The surface that the binder covered was built mostly from strands, with loops contributing a few residues. It offered exposed leucine and isoleucine side chains, threonines, charged groups and a loop bearing a glycine and a tyrosine. It belonged to a bacterial TNase-like domain-containing protein, and the binder was a nanobody.

The target sequence: MQTGVVEAVLDGETFRLNTGETVRLAEVDVPEVGSPAYAQAFEKLKQLVEGKAILYDQRTIDGYGQIVADVWVNSLYINNEMHRFISLL

The starting nanobody: EVQLQESGGGLVQAGGSLRLSCAASGSISSFPNMGWYRQAPGKQREVVAVIWSGGNTAYVDSVKGRFTISRDNAKNTVYLQMNSLKPEDTAVYYCNVRLGPLRGGGEWGKGTLVTVSS

Folding the sequences together gives this model.
Amino acid sequence: MQTGVVEAVLDGETFRLNTGETVRLAEVDVPEVGSPAYAQAFEKLKQLVEGKAILYDQRTIDGYGQIVADVWVNSLYINNEMHRFISLL
Amino acid sequence: EVQLQESGGGLVQAGGSLRLSCAASGSISSFPNMGWYRQAPGKQREVVAVIWSGGNTAYVDSVKGRFTISRDNAKNTVYLQMNSLKPEDTAVYYCNVRLGPLRGGGEWGKGTLVTVSS
Repeated sequence: MQTGVVEAVLDGETFRLNTGETVRLAEVDVPEVGSPAYAQAFEKLKQLVEGKAILYDQRTIDGYGQIVADVWVNSLYINNEMHRFISLL
Repeated sequence: EVQLQESGGGLVQAGGSLRLSCAASGSISSFPNMGWYRQAPGKQREVVAVIWSGGNTAYVDSVKGRFTISRDNAKNTVYLQMNSLKPEDTAVYYCNVRLGPLRGGGEWGKGTLVTVSS
């Protein structure tokens, strides 16, 4: 388990920590760019994580150097929250 | 535009060590991340280690505790110290830099061959 502070959300599955790391939520598939659902997923992830301290557990690193992880804010499992939110769009 | 040149590959016996270097043609201090990747014959290129602008690092599980990525901003160089080498580490090793925050704008070196004999 590692900790970090989210500096900026980049899209509905990806954010950057204030120490430079790019983290991508495991098992979350963002809607197609340009769709209304893409913008909704982006705004939802911002509400959940932007500016906050997180806990994360690395599953792997992808081919772009992004950490693919499970992510929590306090006791809230962000991956599942985003998966559920996107499934209802 | 950034050009990357890897060096330090070669033939080594299992249990041995090698240090790879990646010299960049420009300043590396501003890149979001830099990393080492490898491609074994018949396999897809895979990540080995990444270092971010803040100095934090991450490794694929198969190399944790054996490999160390580092950088020297004054020399515009990224290193991979490879200890306790195994035959399964045999691959062409590539240096990569990311120029943008997401998937775009990456540059690759030409690679350096590492062969680990048993």

Every structure and binding outcome here was computed, and none was measured. Residues are numbered sequentially along each chain, with no antibody numbering scheme.

At the start, the nanobody's CDR2 lay along target residues T19 to E21 and reached Q58, I61 and I67. Its framework residues Y37 and V47 met the target between I61 and G65, while CDR3 covered target L10, T14 and Y64. In each round, a script changed the best design so far, which I will call the parent.

## Round 1: position 53

The first change was S53→N in CDR2, where the serine only grazed target T19 and G20. Predicted affinity stayed about level, and the parent was retained. The asparagine found no lasting partner. Elsewhere, binder A58 gained contact with target I67 while binder G54 lost its backbone hydrogen bond to target T19, and these shifts may have offset each other.

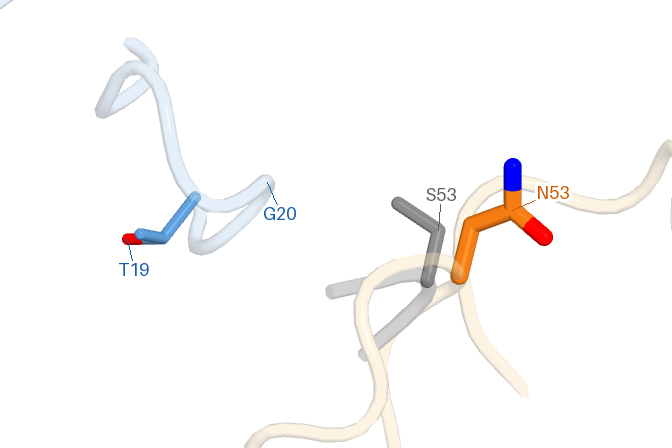
S53→N is shown with the old side chain in gray, the new one in orange, and target T19 and G20 in blue. Throughout, dashed lines are the polar contacts of just the one model drawn; only those that persist from model to model count as bonds in the text.

## Round 2: positions 50 and 59

V50→L and Y59→F came together in CDR2. The valine lightly touched target I61 and G65, and the tyrosine's backbone hydrogen-bonded to target Q58. The pair was predicted to weaken binding and was dropped. The complex could not be modelled reliably, so there were no new contacts to read, and neither change could be singled out.

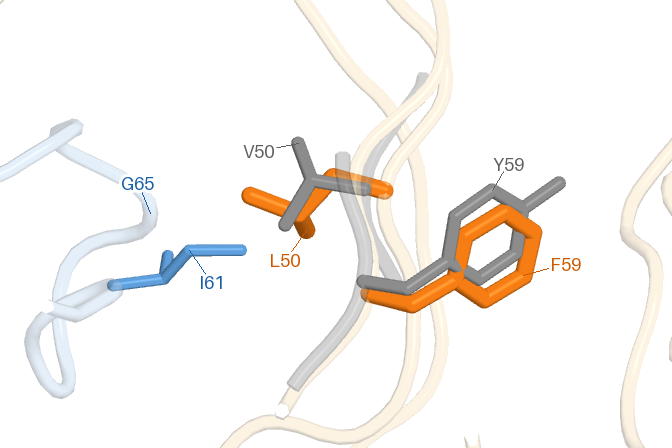
V50→L and Y59→F are shown with target I61 and G65.

## Round 3: position 56

N56→G removed a CDR2 side chain that rested against target E21 and hydrogen-bonded to it. Predicted affinity increased, and this design became the parent. The glycine made a backbone-to-backbone hydrogen bond with target T19, which binder G54 gave up, and binder A58 gained contact with target I67. Glycine tolerates backbone angles that other residues resist, so it probably let this turn fit the target more comfortably.

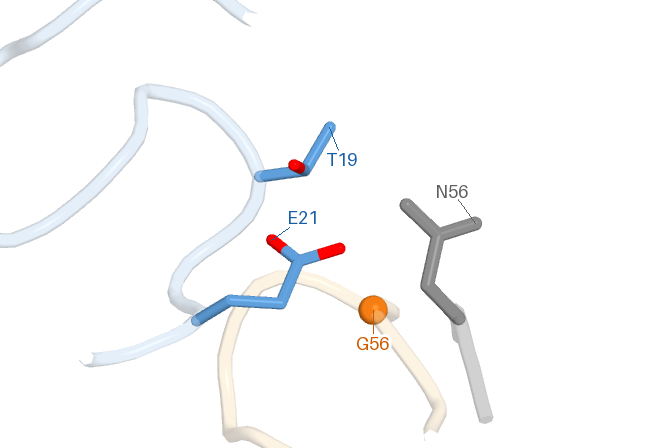
N56→G appears beside target T19 and E21.

## Round 4: position 53

S53→N returned, now on the parent carrying G56, in which the serine had no consistent contact with the target. The variant was superior by the score and was carried forward. The asparagine made no consistent contact either, so the interface did not explain the gain. Set beside round 1, the result suggested that a change's value can depend on the rest of its loop.

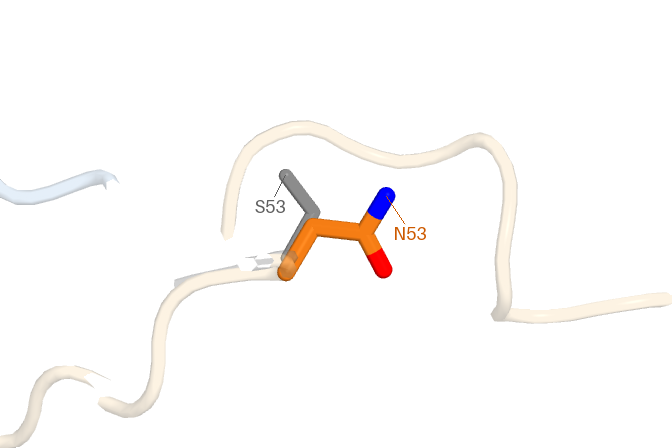
S53→N is shown with no target residue near enough to draw.

## Round 5: positions 56 and 103

G56→P in CDR2 was paired with R103→L in CDR3. The glycine held its backbone bond to target T19, while the arginine lay against target Y64, close to the like charge of target R24. The predicted effect was strongly negative, and the parent stood. No trustworthy model of the complex emerged. Proline restricts the backbone and lacks an amide hydrogen, which could have disrupted the turn, but losing the arginine could also have contributed.

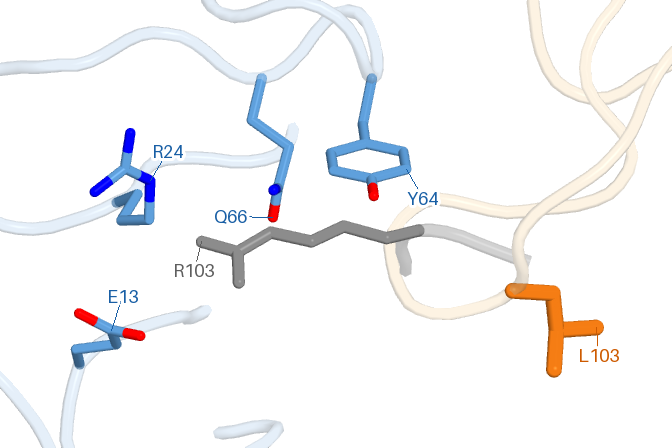
R103→L is shown among target E13, R24, Y64 and Q66.

## Round 6: position 103

R103→I changed that arginine alone, at its place against target Y64 and near R24. It was expected to hurt binding and was not kept. The isoleucine only brushed Y64. Any relief from separating two positive charges was apparently outweighed by the loss of arginine's reach or its polar tip.

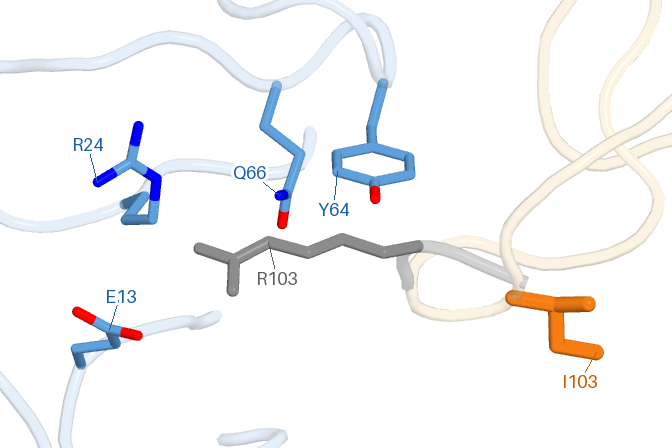
R103→I is shown with target E13, R24, Y64 and Q66.

## Round 7: position 32

In CDR1, P32→F replaced a proline that had no regular partner on the target. The change was predicted to strengthen binding, and it joined the parent. The phenylalanine lay against target R16 and T22. Its ring may have added useful buried surface, although freeing the backbone from proline was another possible reason.

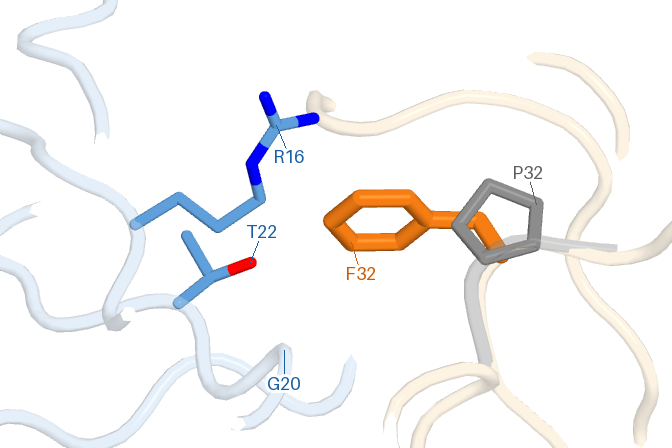
P32→F appears with target R16, G20 and T22.

## Round 8: position 103

R103→W put a large aromatic group where the CDR3 arginine leaned on target Y64, near R24. Predicted affinity decreased, so the arginine stayed. The tryptophan kept no stable hold on the target, and binder Y37 lost its packing against target G63. As with isoleucine, hydrophobic bulk seemed a poor substitute for a long, flexible, charged side chain.

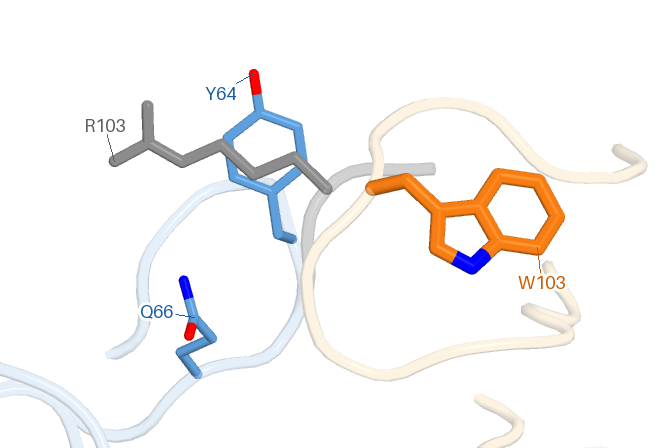
R103→W is shown beside target Y64 and Q66.

## Round 9: position 56

G56→S added a small polar side chain to the CDR2 residue whose backbone bonded to target T19. This design was inferior by the score and was set aside.

The serine hydrogen-bonded to the T19 backbone and to target E21, and it also rested against E21. Binder V50 gained contact with target G65, and binder R103 formed a salt bridge with target E13. Those additions did not account for the outcome. Perhaps glycine's backbone geometry, with its direct main-chain bond, was worth more than all of them.

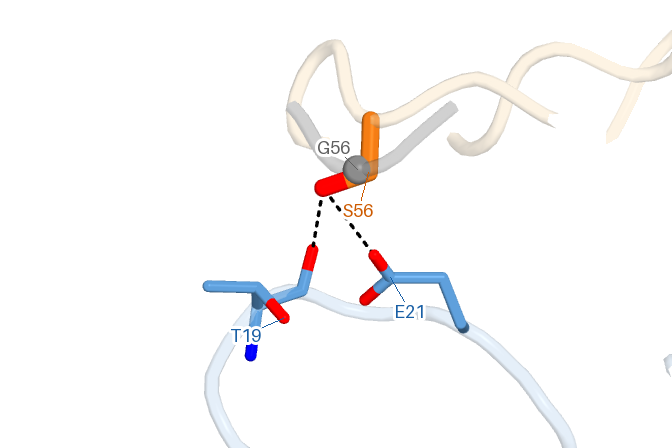
G56→S is shown with target T19 and E21.

## Round 10: position 102

L102→N made a polar residue of the CDR3 leucine that covered target L10 and T14. The predicted effect was roughly neutral, and the parent kept its leucine. The asparagine had no persistent contact with the target, which suggested that this small hydrophobic patch contributed little.

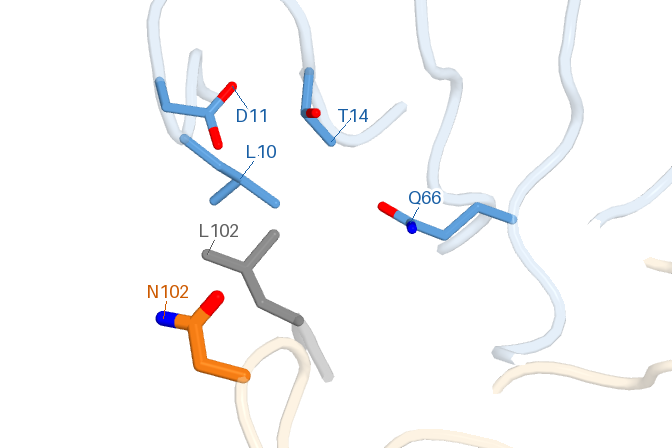
L102→N appears with target L10, D11, T14 and Q66.

## Round 11: positions 32 and 52

F32→L in CDR1 came with W52→Y in CDR2. The phenylalanine touched target R16 and T22, and the tryptophan lay across target G20, E21 and I67. Together the changes were expected to help, and both entered the parent.

The leucine made no sustained contact, but the tyrosine preserved the tryptophan's packing and added a hydrogen bond to the backbone of target G65. Binder N33 and R98 gained hydrogen bonds to the backbone of target Y64, and binder V50 settled against G65. A smaller ring with a hydroxyl may have let the nanobody sit closer to this loop, though neither change was tested alone.

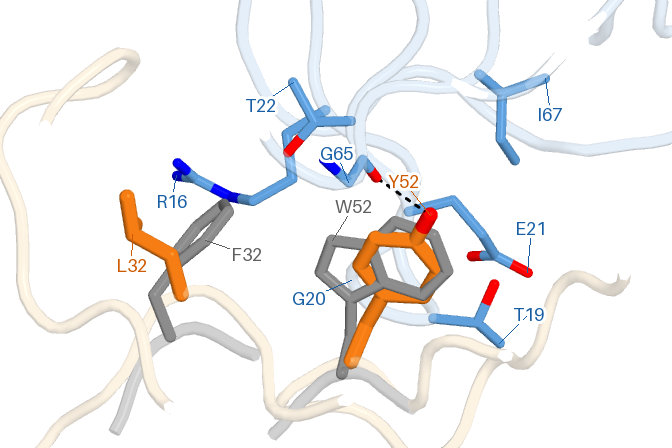
W52→Y and F32→L are shown with target R16, T19, G20, E21, T22, G65 and I67.

## Round 12: position 58

A58→G removed the CDR2 methyl group that sat against target I61 and I67. Predicted affinity decreased sharply, and the alanine was retained. The glycine kept only a faint contact with I61. The methyl probably filled a small hydrophobic space by the isoleucines, and alanine may also have steadied the local backbone.

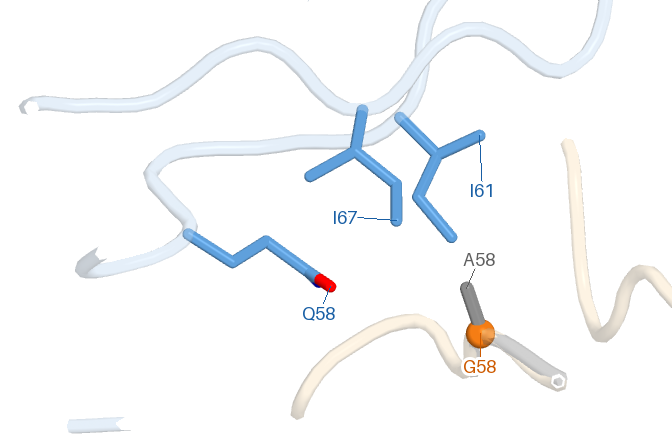
A58→G is shown beside target Q58, I61 and I67.

## Round 13: position 56

G56→N restored the starting residue in place of the glycine bonded to target T19. The result was far inferior by the score, and the parent was unchanged. The asparagine recovered its packing and hydrogen bond with target E21, but the backbone bonds from binder positions 55 and 56 to T19 disappeared. Binder R98 also lost its bonds to the backbone of target G63 and Y64, suggesting that a disturbance in this turn spread across the interface.

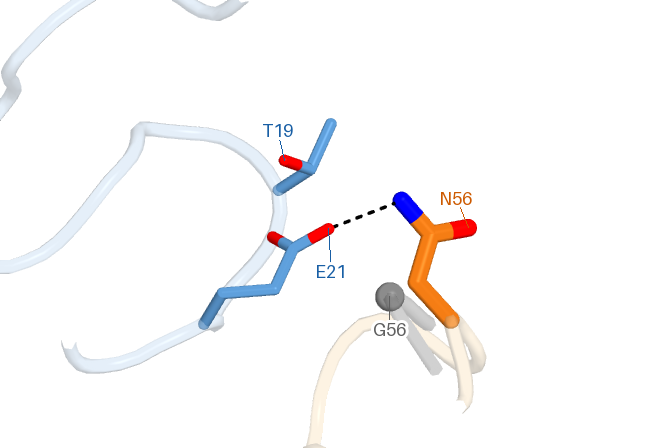
G56→N appears with target T19 and E21.

## Round 14: position 56

G56→T placed a branched side chain at the same backbone contact with target T19. It was predicted to weaken binding greatly and was discarded. Like asparagine, threonine touched and hydrogen-bonded to target E21, while the same bonds to target T19, G63 and Y64 were lost. Serine, asparagine and threonine had each engaged E21 and each fallen behind glycine, so the shape of the turn seemed to matter more than that contact.

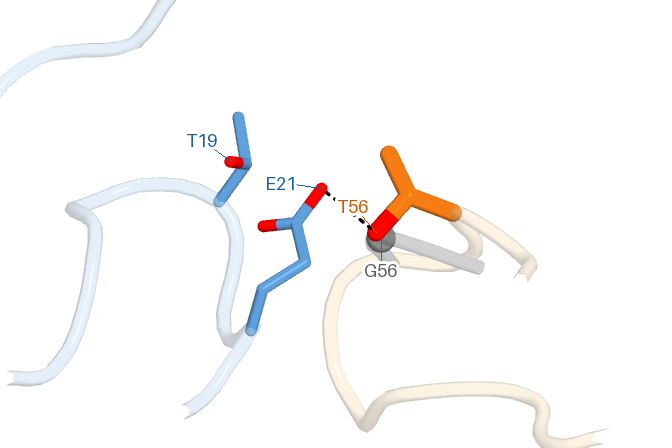
G56→T is shown beside target T19 and E21.

## Round 15: position 50

V50→T swapped a methyl for a hydroxyl on the CDR2 valine that rested against target G65. The predicted effect was negative, and valine remained. The threonine only skimmed target I61 and G65, and binder R98 lost its bond to the backbone of target Y64. Since the two side chains have similar shapes, the likely cost was a partly buried hydroxyl without a good partner.

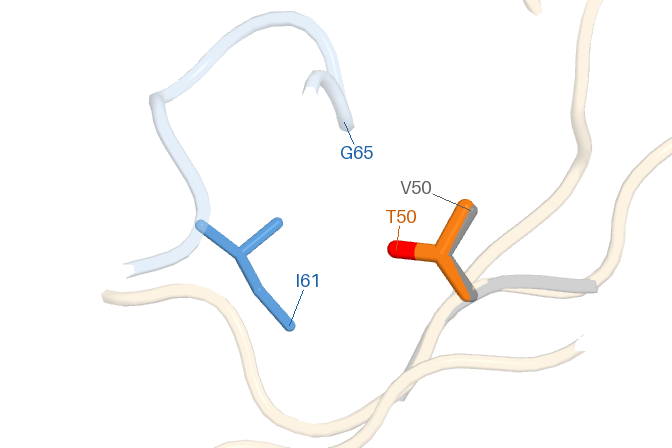
V50→T is shown with target I61 and G65.

## Round 16: position 102

L102→K introduced a positive charge where the CDR3 leucine met target L10 and T14. The change was expected to hurt and was not adopted. The lysine made only glancing contact with target Y64. Binder Y37 lost its hydrogen bond to the backbone of target G63, and binder R98 lost those to G63 and Y64. Because asparagine had been tolerated here on an earlier parent, the trouble probably came from lysine itself, perhaps its charge in a loop already carrying R98 and R103.

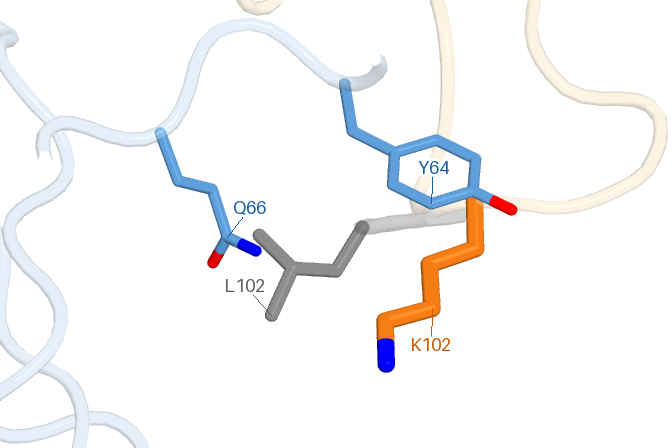
L102→K is shown with target Y64 and Q66, with the old binder laid onto the new pose.

## What the predictions favor

The best design overall was the parent produced in round 11: EVQLQESGGGLVQAGGSLRLSCAASGSISSFLNMGWYRQAPGKQREVVAVIYNGGGTAYVDSVKGRFTISRDNAKNTVYLQMNSLKPEDTAVYYCNVRLGPLRGGGEWGKGTLVTVSS

It differed from the start by P32→L, W52→Y, S53→N and N56→G. It was far superior to the start by the score, and its interface was modelled with confidence.

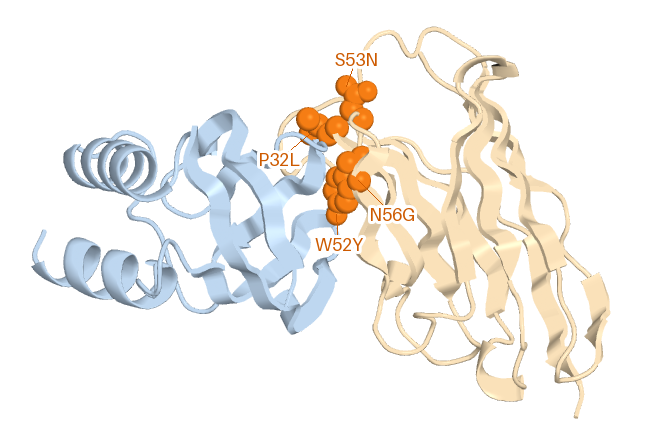
The whole final complex is shown with the target in pale blue, the binder in pale orange, and the side chains that differ from the start as orange spheres.

Against this target, the predictions favor a binder that hydrogen-bonds to exposed backbone. The binder's glycines at 54 to 56 met target T19, while its N33, Y37, Y52 and R98 bonded to the target's main chain from G63 to G65. Glycine was preferred at binder position 56. Tyrosine suited position 52, with the caveat that it arrived alongside L32. Neither L32 nor N53 held the target directly.

The predictions also favor compact nonpolar side chains over target I61, G65 and I67, supplied by binder V47, V50 and especially A58. At binder position 103 they favor arginine, which in the final model formed salt bridges with target D11 and E13, hydrogen-bonded to T14 and lay against Y64 and Q66, despite nearby R24. Binder position 102 accepted either leucine or asparagine.

On the binder, the predictions argue against a side chain at 56, glycine at 58, threonine at 50, lysine at 102 and hydrophobic replacements at 103.